# Antibody contacts on a phage tail assembly chaperone-like domain

The antibody Fv covered a mostly helical surface where exposed methionine, tryptophan, tyrosine and leucine side chains lay among charged and polar groups. This surface belonged to a phage tail assembly chaperone-like domain-containing protein from Gammaproteobacteria.

Target sequence: MTVYQTEEMIVQSKWGDVRYARAILLKQADEMVNIANDKGEDSALFRQYRQSLRDIPQTYDNPDDIIWPAKPTL

Starting Fv: VH: EVQLVESGGGLVQPGGSLRLSCAASGFDILYYEMSWVRQAPGKGLEWVASIRTYIGRTDYADSVKGRFTISADTSKNTAYLQMNSLRAEDTAVYYCARFNLRAWAFDLWGQGTLVTVSS VL: DIQMTQSPSSLSASVGDRVTITCRASQDVYDELAWYQQKPGKAPKLLIYSADSLASGVPSRFSGSGSGTDFTLTISSLQPEDFATYYCQQNLSTPYTFGQGTKVEIK

Computed backbone of the complex, before any changes:
Amino acid sequence: MTVYQTEEMIVQSKWGDVRYARAILLKQADEMVNIANDKGEDSALFRQYRQSLRDIPQTYDNPDDIIWPAKPTL
Amino acid sequence: EVQLVESGGGLVQPGGSLRLSCAASGFDILYYEMSWVRQAPGKGLEWVASIRTYIGRTDYADSVKGRFTISADTSKNTAYLQMNSLRAEDTAVYYCARFNLRAWAFDLWGQGTLVTVSS
Amino acid sequence: DIQMTQSPSSLSASVGDRVTITCRASQDVYDELAWYQQKPGKAPKLLIYSADSLASGVPSRFSGSGSGTDFTLTISSLQPEDFATYYCQQNLSTPYTFGQGTKVEIK
Repeated sequence: MTVYQTEEMIVQSKWGDVRYARAILLKQADEMVNIANDKGEDSALFRQYRQSLRDIPQTYDNPDDIIWPAKPTL
Repeated sequence: EVQLVESGGGLVQPGGSLRLSCAASGFDILYYEMSWVRQAPGKGLEWVASIRTYIGRTDYADSVKGRFTISADTSKNTAYLQMNSLRAEDTAVYYCARFNLRAWAFDLWGQGTLVTVSS
Repeated sequence: DIQMTQSPSSLSASVGDRVTITCRASQDVYDELAWYQQKPGKAPKLLIYSADSLASGVPSRFSGSGSGTDFTLTISSLQPEDFATYYCQQNLSTPYTFGQGTKVEIK
């Protein structure tokens, strides 16, 4: 029997995609923090960006409402 | 109302086979990642296998690859674990668990079914 | 594979005590860490997901903190029903791995 797509499936699938994208960005954010620290520069903006990414699953109920934080300049 | 019920556990000899079932109610397993997690007597928890039925993705722990197969029948809302070439170290309570893709964690567990592999 | 190490392996505490359990990952798991409670003869129950998010129906005396490699579960005022074993679990990547567990006994 063919199962038709439902709202529950759409929401679960979108959160799966969000988790994949977030993981990539978190890895990049960690690199930015490490580079700043290795240079003796202030990493605060990169740490704030990283925290915003970490908070995405708590901040949004609907994955369509996600406003991804802007990647700070290195 | 929302629940998972495992069945199919029992006593089996080394080298034998057993098929576990996980009947879900109150939600559609098509929309979640379904997993098996086991716990040997007096020991901790060990993830065994997962299936995301909609995209056809399966993952296995190294200790069971090639011997265990996870599958699902969405028309029966049931996940399965086919266990072949069983060993004494496979003796455990086997829990079926739902992995919530929003929480990214196991948010629903069954009661478990005991598998004993002994001669 | 990512190894998860809990400390302590067991503890005894009185009703009303603040209890702290730690979990260390062998590599960075960001905030992809969950805590579970398991009472004797029962299935595990989700307490905390994403390191610090309280699962639905879980009392507010439970809280999680940490990121990266070092994580903490705190019970702010231990209750008799909190007698259980607690497990941390990383879910950044398969194989999903659990800590060895921490048994909490009520005096």

All structures and binding effects here were computed, not measured, and may be mistaken. Numbering is sequential along each chain. Binder residues carry VH or VL, and residues without a chain label belong to the target. Each candidate was built from and compared with the incumbent, the best design up to that point.

## The H1, H2 and L1 loops

Candidate 1 combined VH Y31N with VL Y30R. The VH tyrosine had rested against M9, and the VL tyrosine against L26 and D30. The pair was expected to reduce affinity and was dropped. No reliable binding pose emerged. Loss of aromatic packing was a plausible cause, though neither edit could be singled out.

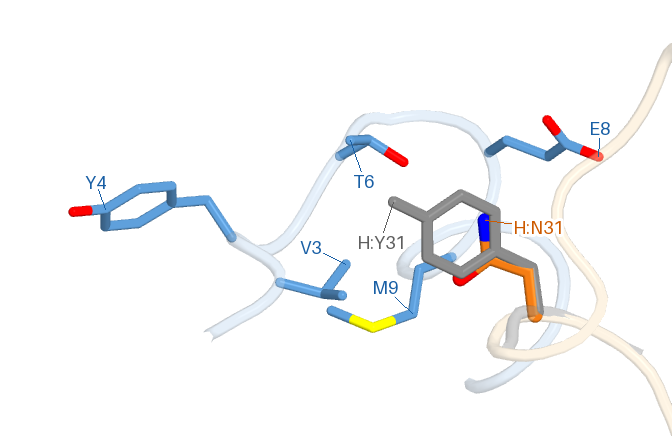
VH Y31N, laid onto the earlier design's pose near Y4, T6 and M9, with the old side chain gray, the new one orange and target residues blue. Here and below, any dashes link polar atoms that lie close in one sampled model; the text goes by what most predictions agree on, which may be fewer bonds.

Candidate 2 made the single edit VH Y54I in H2, where the tyrosine had no consistent target contact. This was expected to help, and it became the incumbent. The isoleucine only grazed S13, so the contacts did not explain the gain.

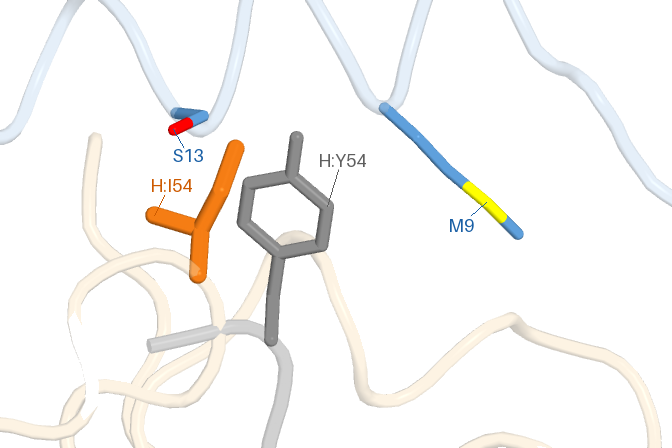
VH Y54I beside target M9 and S13.

Candidate 3 paired VH R52Y with VL D31Y. The arginine had hydrogen-bonded to the side chain and backbone of S13 and formed a salt bridge with D17, while the aspartate had bridged to R22. Predicted affinity stayed about level, and the incumbent remained. VH Y52 kept the S13 backbone bond, and VL Y31 bonded to D55. The new interaction may have partly offset the two lost salt bridges, or those bridges may have contributed little.

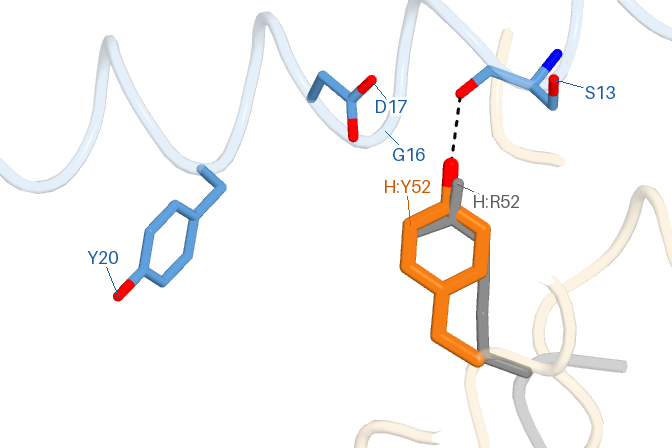
VH R52Y with target S13, G16, D17 and Y20.

Candidate 4 introduced VH D28Y and VL Y30W. The aspartate had lain against M9, and the tyrosine had contacted L26 and D30, hydrogen-bonding to the latter. Together the edits were expected to enhance affinity, and both were carried forward.

VH Y28 spread across Y4, T6 and M9 and bonded to the Y4 backbone. Its H1 neighbours also engaged: the VH G26 backbone bonded to Y4, VH F27 met M9, and VH Y31 reached T6. VL W30 lay against L26 and R54. Larger rings probably buried more surface at both ends of the site, but their separate contributions were unknown.

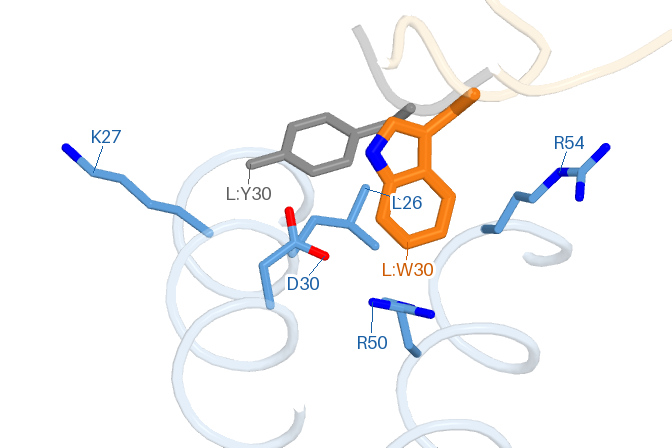
VL Y30W among target L26, D30 and R54.

## H3 and its neighbours along the Q12 helix

Candidate 5 carried VH Y28Q and VH R102D. The tyrosine had covered Y4, T6 and M9, while the H3 arginine had leaned on W15 and bonded to the backbones of P57 and Y60. The combination was expected to hurt badly and was discarded. It could not be placed confidently on the target. Aspartate is short and cannot donate hydrogen bonds to backbone carbonyls, and nearby D61 may have repelled it. The lost H1 ring could have added to the cost.

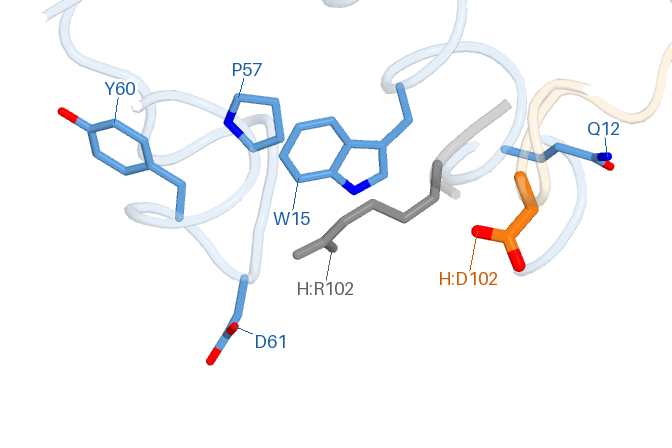
VH R102D with target W15, P57, Y60 and D61.

In candidate 6, VH R57W replaced an arginine that only brushed Y20, and VH L101E replaced a leucine that sat against Q12 and G16 and bonded to Q12 through its backbone. These edits were expected to reduce affinity sharply, so neither was kept. The pose was uncertain. Burying a charge against the helix was one likely problem, and the tryptophan's bulk another possibility.

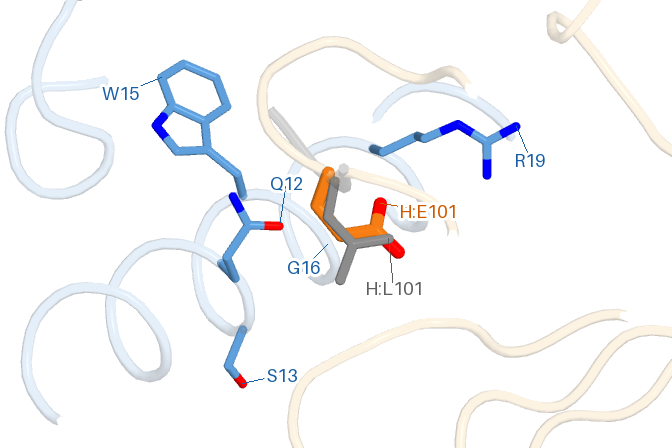
VH L101E near target Q12, W15, G16 and R19.

Candidate 7 brought together VH I55K, VH F99L and VH L101A. The isoleucine had lightly touched Y20 and the phenylalanine Q12, while the leucine had its contacts with Q12 and G16. The trio was expected to help and gave the new incumbent.

VH K55 formed a salt bridge with D17, and VH L99 still only skimmed Q12. VH A101 nestled against W15, with backbone bonds to Q12 and R19. Further hydrogen bonds linked VH E33 to Y20, VH N100 to Q12 and the VH R102 backbone to R19. Those from the VH Y31 backbone to Q12 and from VH R52 to S13 disappeared. Smaller side chains may have let H3 settle closer, although the new charge pair could also explain the gain.

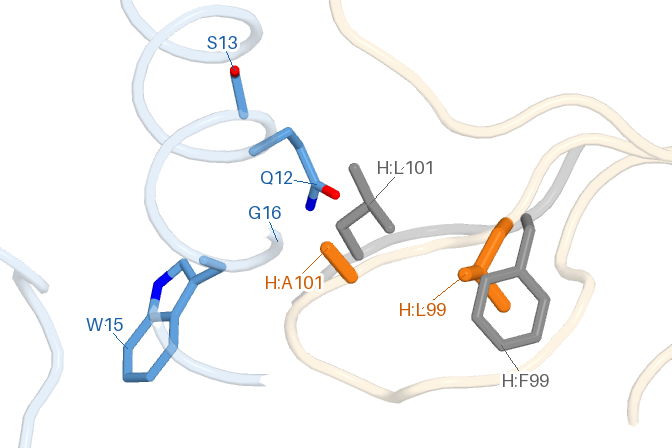
VH L101A and VH F99L with target Q12, S13, W15 and G16.

Candidate 8 altered H1 with VH G26P and VH Y32R. The glycine backbone had bonded to Y4, and the tyrosine had pressed against M9 and Q12. A large loss of affinity was expected, and the incumbent stood.

The proline made only glancing contact with M1 and Q5. VH R32 bridged to E8 and both touched and bonded to Q12. Other contacts appeared, including VH L30 with M9, but VH F27 left M9 and VH Y28 lost its hold on Y4. The new interactions apparently could not compensate for a rearranged H1.

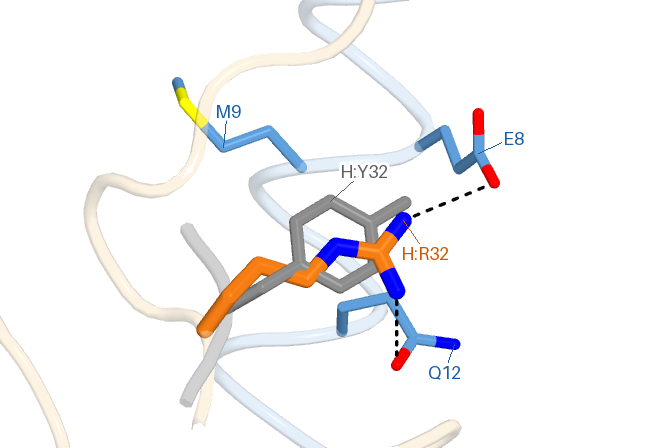
VH Y32R beside target E8, M9 and Q12.

Candidate 9 combined VH Y31K and VH A101G. The tyrosine had spanned T6, M9, I10 and S13, and the alanine had touched W15 while its backbone bonded to Q12 and R19. Expected to hurt severely, the pair was set aside. No dependable pose was found. Lysine may have been a poor substitute for a flat ring, and glycine may have loosened H3 while removing the methyl group beside W15.

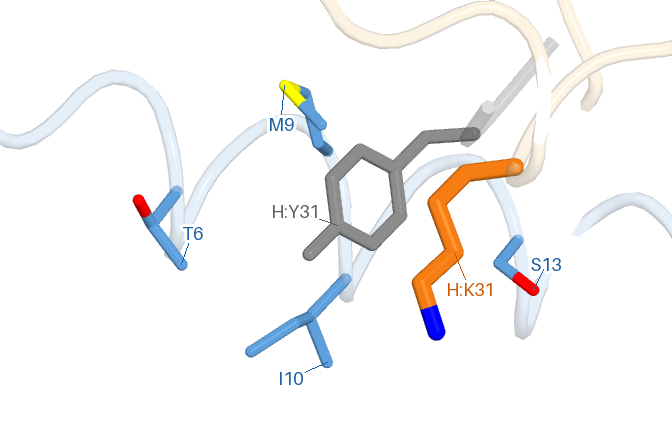
VH Y31K with target T6, M9, I10 and S13.

Candidate 10 tested VH N100E alone, replacing an asparagine hydrogen-bonded to Q12. The edit was expected to reduce affinity and was not retained. Glutamate still bonded to Q12, but VH Y31 lost contact with T6. The extra length or charge may have disturbed the neighbouring loop.

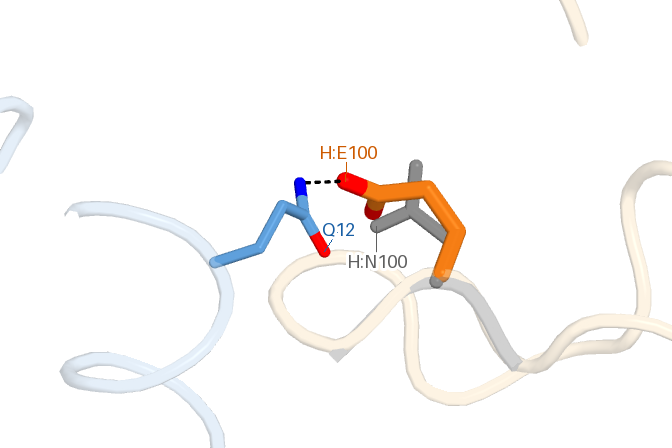
VH N100E next to target Q12.

## The patches around M9 and W15

Candidate 11 enlarged the ring lying over T6, M9, I10 and S13 through VH Y31W. This was expected to make little difference, so tyrosine stayed. Tryptophan covered M9, I10 and S13 but not T6, suggesting that the patch accepted another aromatic without rewarding its size.

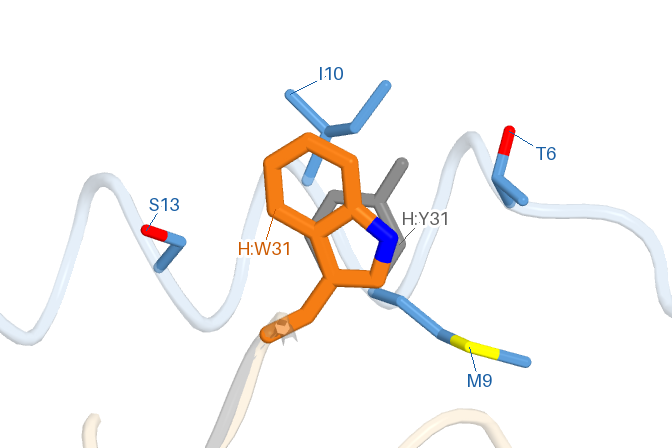
VH Y31W with target T6, M9, I10 and S13.

Candidate 12, VH Y32F, removed the hydroxyl from the ring against M9 and Q12. It was expected to hurt, and the incumbent was unchanged. Phenylalanine kept both contacts and added Y4, yet VH G26 and VH Y28 lost their hydrogen bonds to Y4, and VH F27 came off M9. The hydroxyl therefore seemed to help position H1 indirectly.

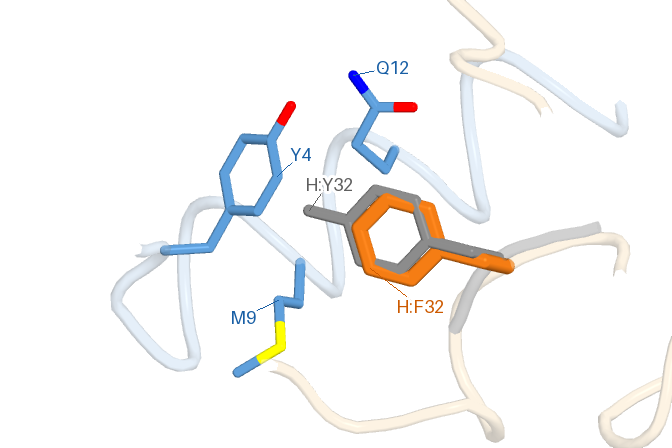
VH Y32F near target Y4, M9 and Q12.

Candidate 13 changed H3 with VH L99M, VH R102S and VH A103G. The leucine and alanine had just reached Q12 and R19, respectively. The arginine had lain on W15, bridged to D61, and made hydrogen bonds with R19, P57 and Y60. The set was expected to reduce affinity greatly and was rejected. Its pose was too uncertain to interpret. Serine was probably too short to replace the arginine's contacts, and glycine may have added unhelpful flexibility.

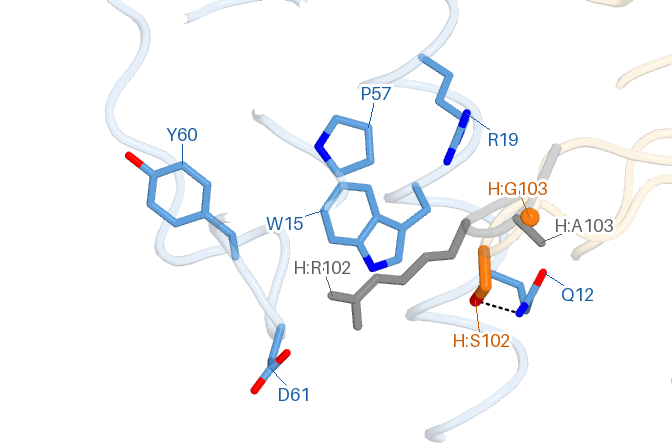
VH R102S and VH A103G with target W15, R19, P57, Y60 and D61.

Candidate 14 joined VH Y31D to VL Y96F. The VH tyrosine had covered T6, M9, I10 and S13, whereas the VL tyrosine, in L3, had scarcely met Y20. These edits were expected to hurt substantially and went no further.

VH D31 touched only E8 and M9, and VL F96 had no lasting contact. VH Y32 picked up E8, while the H1 bonds to Y4 and the contact between VH F27 and M9 vanished. Trading a broad ring for a carboxylate near E8 seemed the likelier cause, though it was not tested alone.

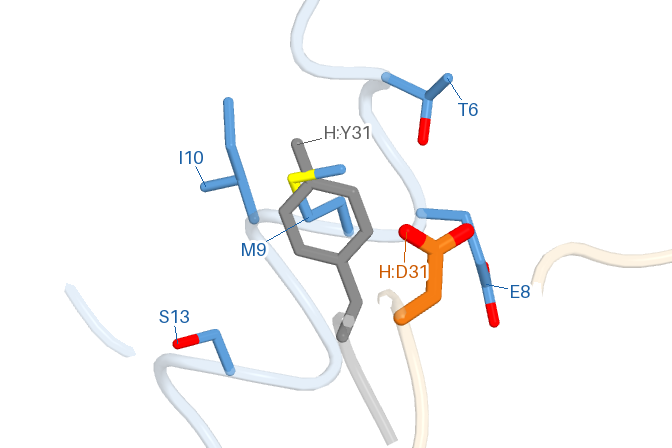
VH Y31D among target T6, E8, M9, I10 and S13.

Candidate 15 paired VH R102H with VL L92S. The arginine had engaged W15, R19, P57, Y60 and D61, and the leucine had no stable target partner. The edits were expected to enhance affinity, and both were adopted. VH H102 kept its backbone bond to R19 and its bonds to the P57 and Y60 backbones. It gave up the salt bridge but fitted against W15, P57 and D61. A compact ring able to donate hydrogen bonds may have suited this site better. VL S92 made no regular contact, although an indirect contribution remained possible.

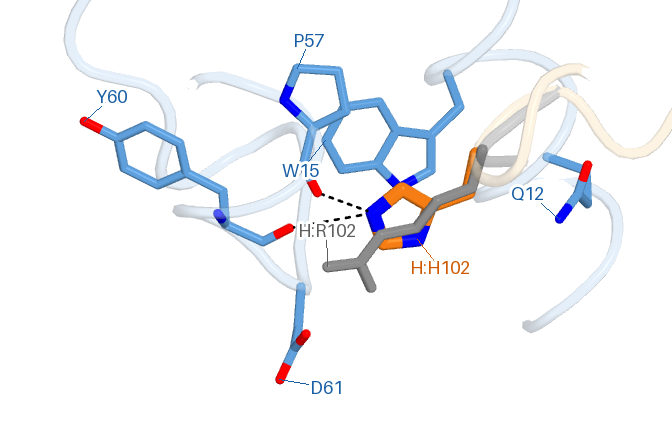
VH R102H with target W15, P57, Y60 and D61.

## The whole interface

Candidate 15 was the best design overall, with predicted binding far better than at the start. It carried VH D28Y, VH Y54I, VH I55K, VH F99L, VH L101A, VH R102H, VL Y30W and VL L92S.

Final Fv: VH: EVQLVESGGGLVQPGGSLRLSCAASGFYILYYEMSWVRQAPGKGLEWVASIRTIKGRTDYADSVKGRFTISADTSKNTAYLQMNSLRAEDTAVYYCARLNAHAWAFDLWGQGTLVTVSS VL: DIQMTQSPSSLSASVGDRVTITCRASQDVWDELAWYQQKPGKAPKLLIYSADSLASGVPSRFSGSGSGTDFTLTISSLQPEDFATYYCQQNSSTPYTFGQGTKVEIK

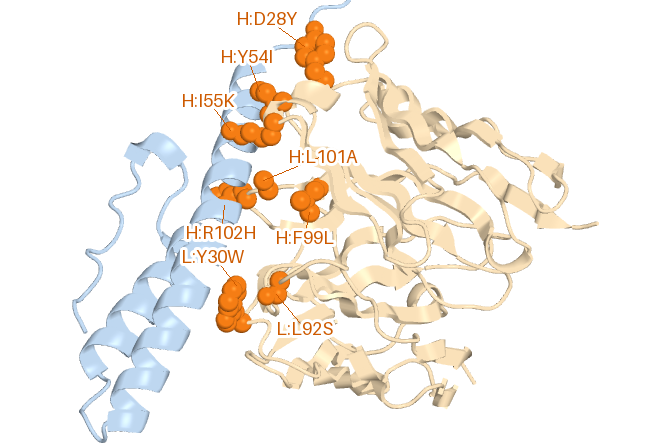
The final complex, with the target pale blue, the binder pale orange and side chains that differ from the start as orange spheres.

The predictions favored an aromatic H1 over the stretch from Y4 to S13: tyrosine at VH 28 and VH 32, and tyrosine or tryptophan at VH 31, with VH G26 bonding to Y4. In H3 they favored asparagine at VH 100 facing Q12, alanine at VH 101 beside W15, and a side chain at VH 102 that could cover W15 and donate hydrogen bonds to the P57 and Y60 backbones, as histidine did.

Around that core, the preferred model placed VH W104 on R19 and Y20, and VL W30 on L26 and R54. Its charges complemented the target, with VH R52 and VH K55 facing D17, VL E32 facing R19 and R22, and VL D28 facing R54.

The predictions disfavored acidic side chains at VH 100 to 102, new glycines in H3, nonaromatic residues at VH 31, and edits that pulled H1 away from its bonds to Y4, even when contacts appeared elsewhere. Most of these preferences came from combined edits, so they were less certain for any one position than for the overall pattern.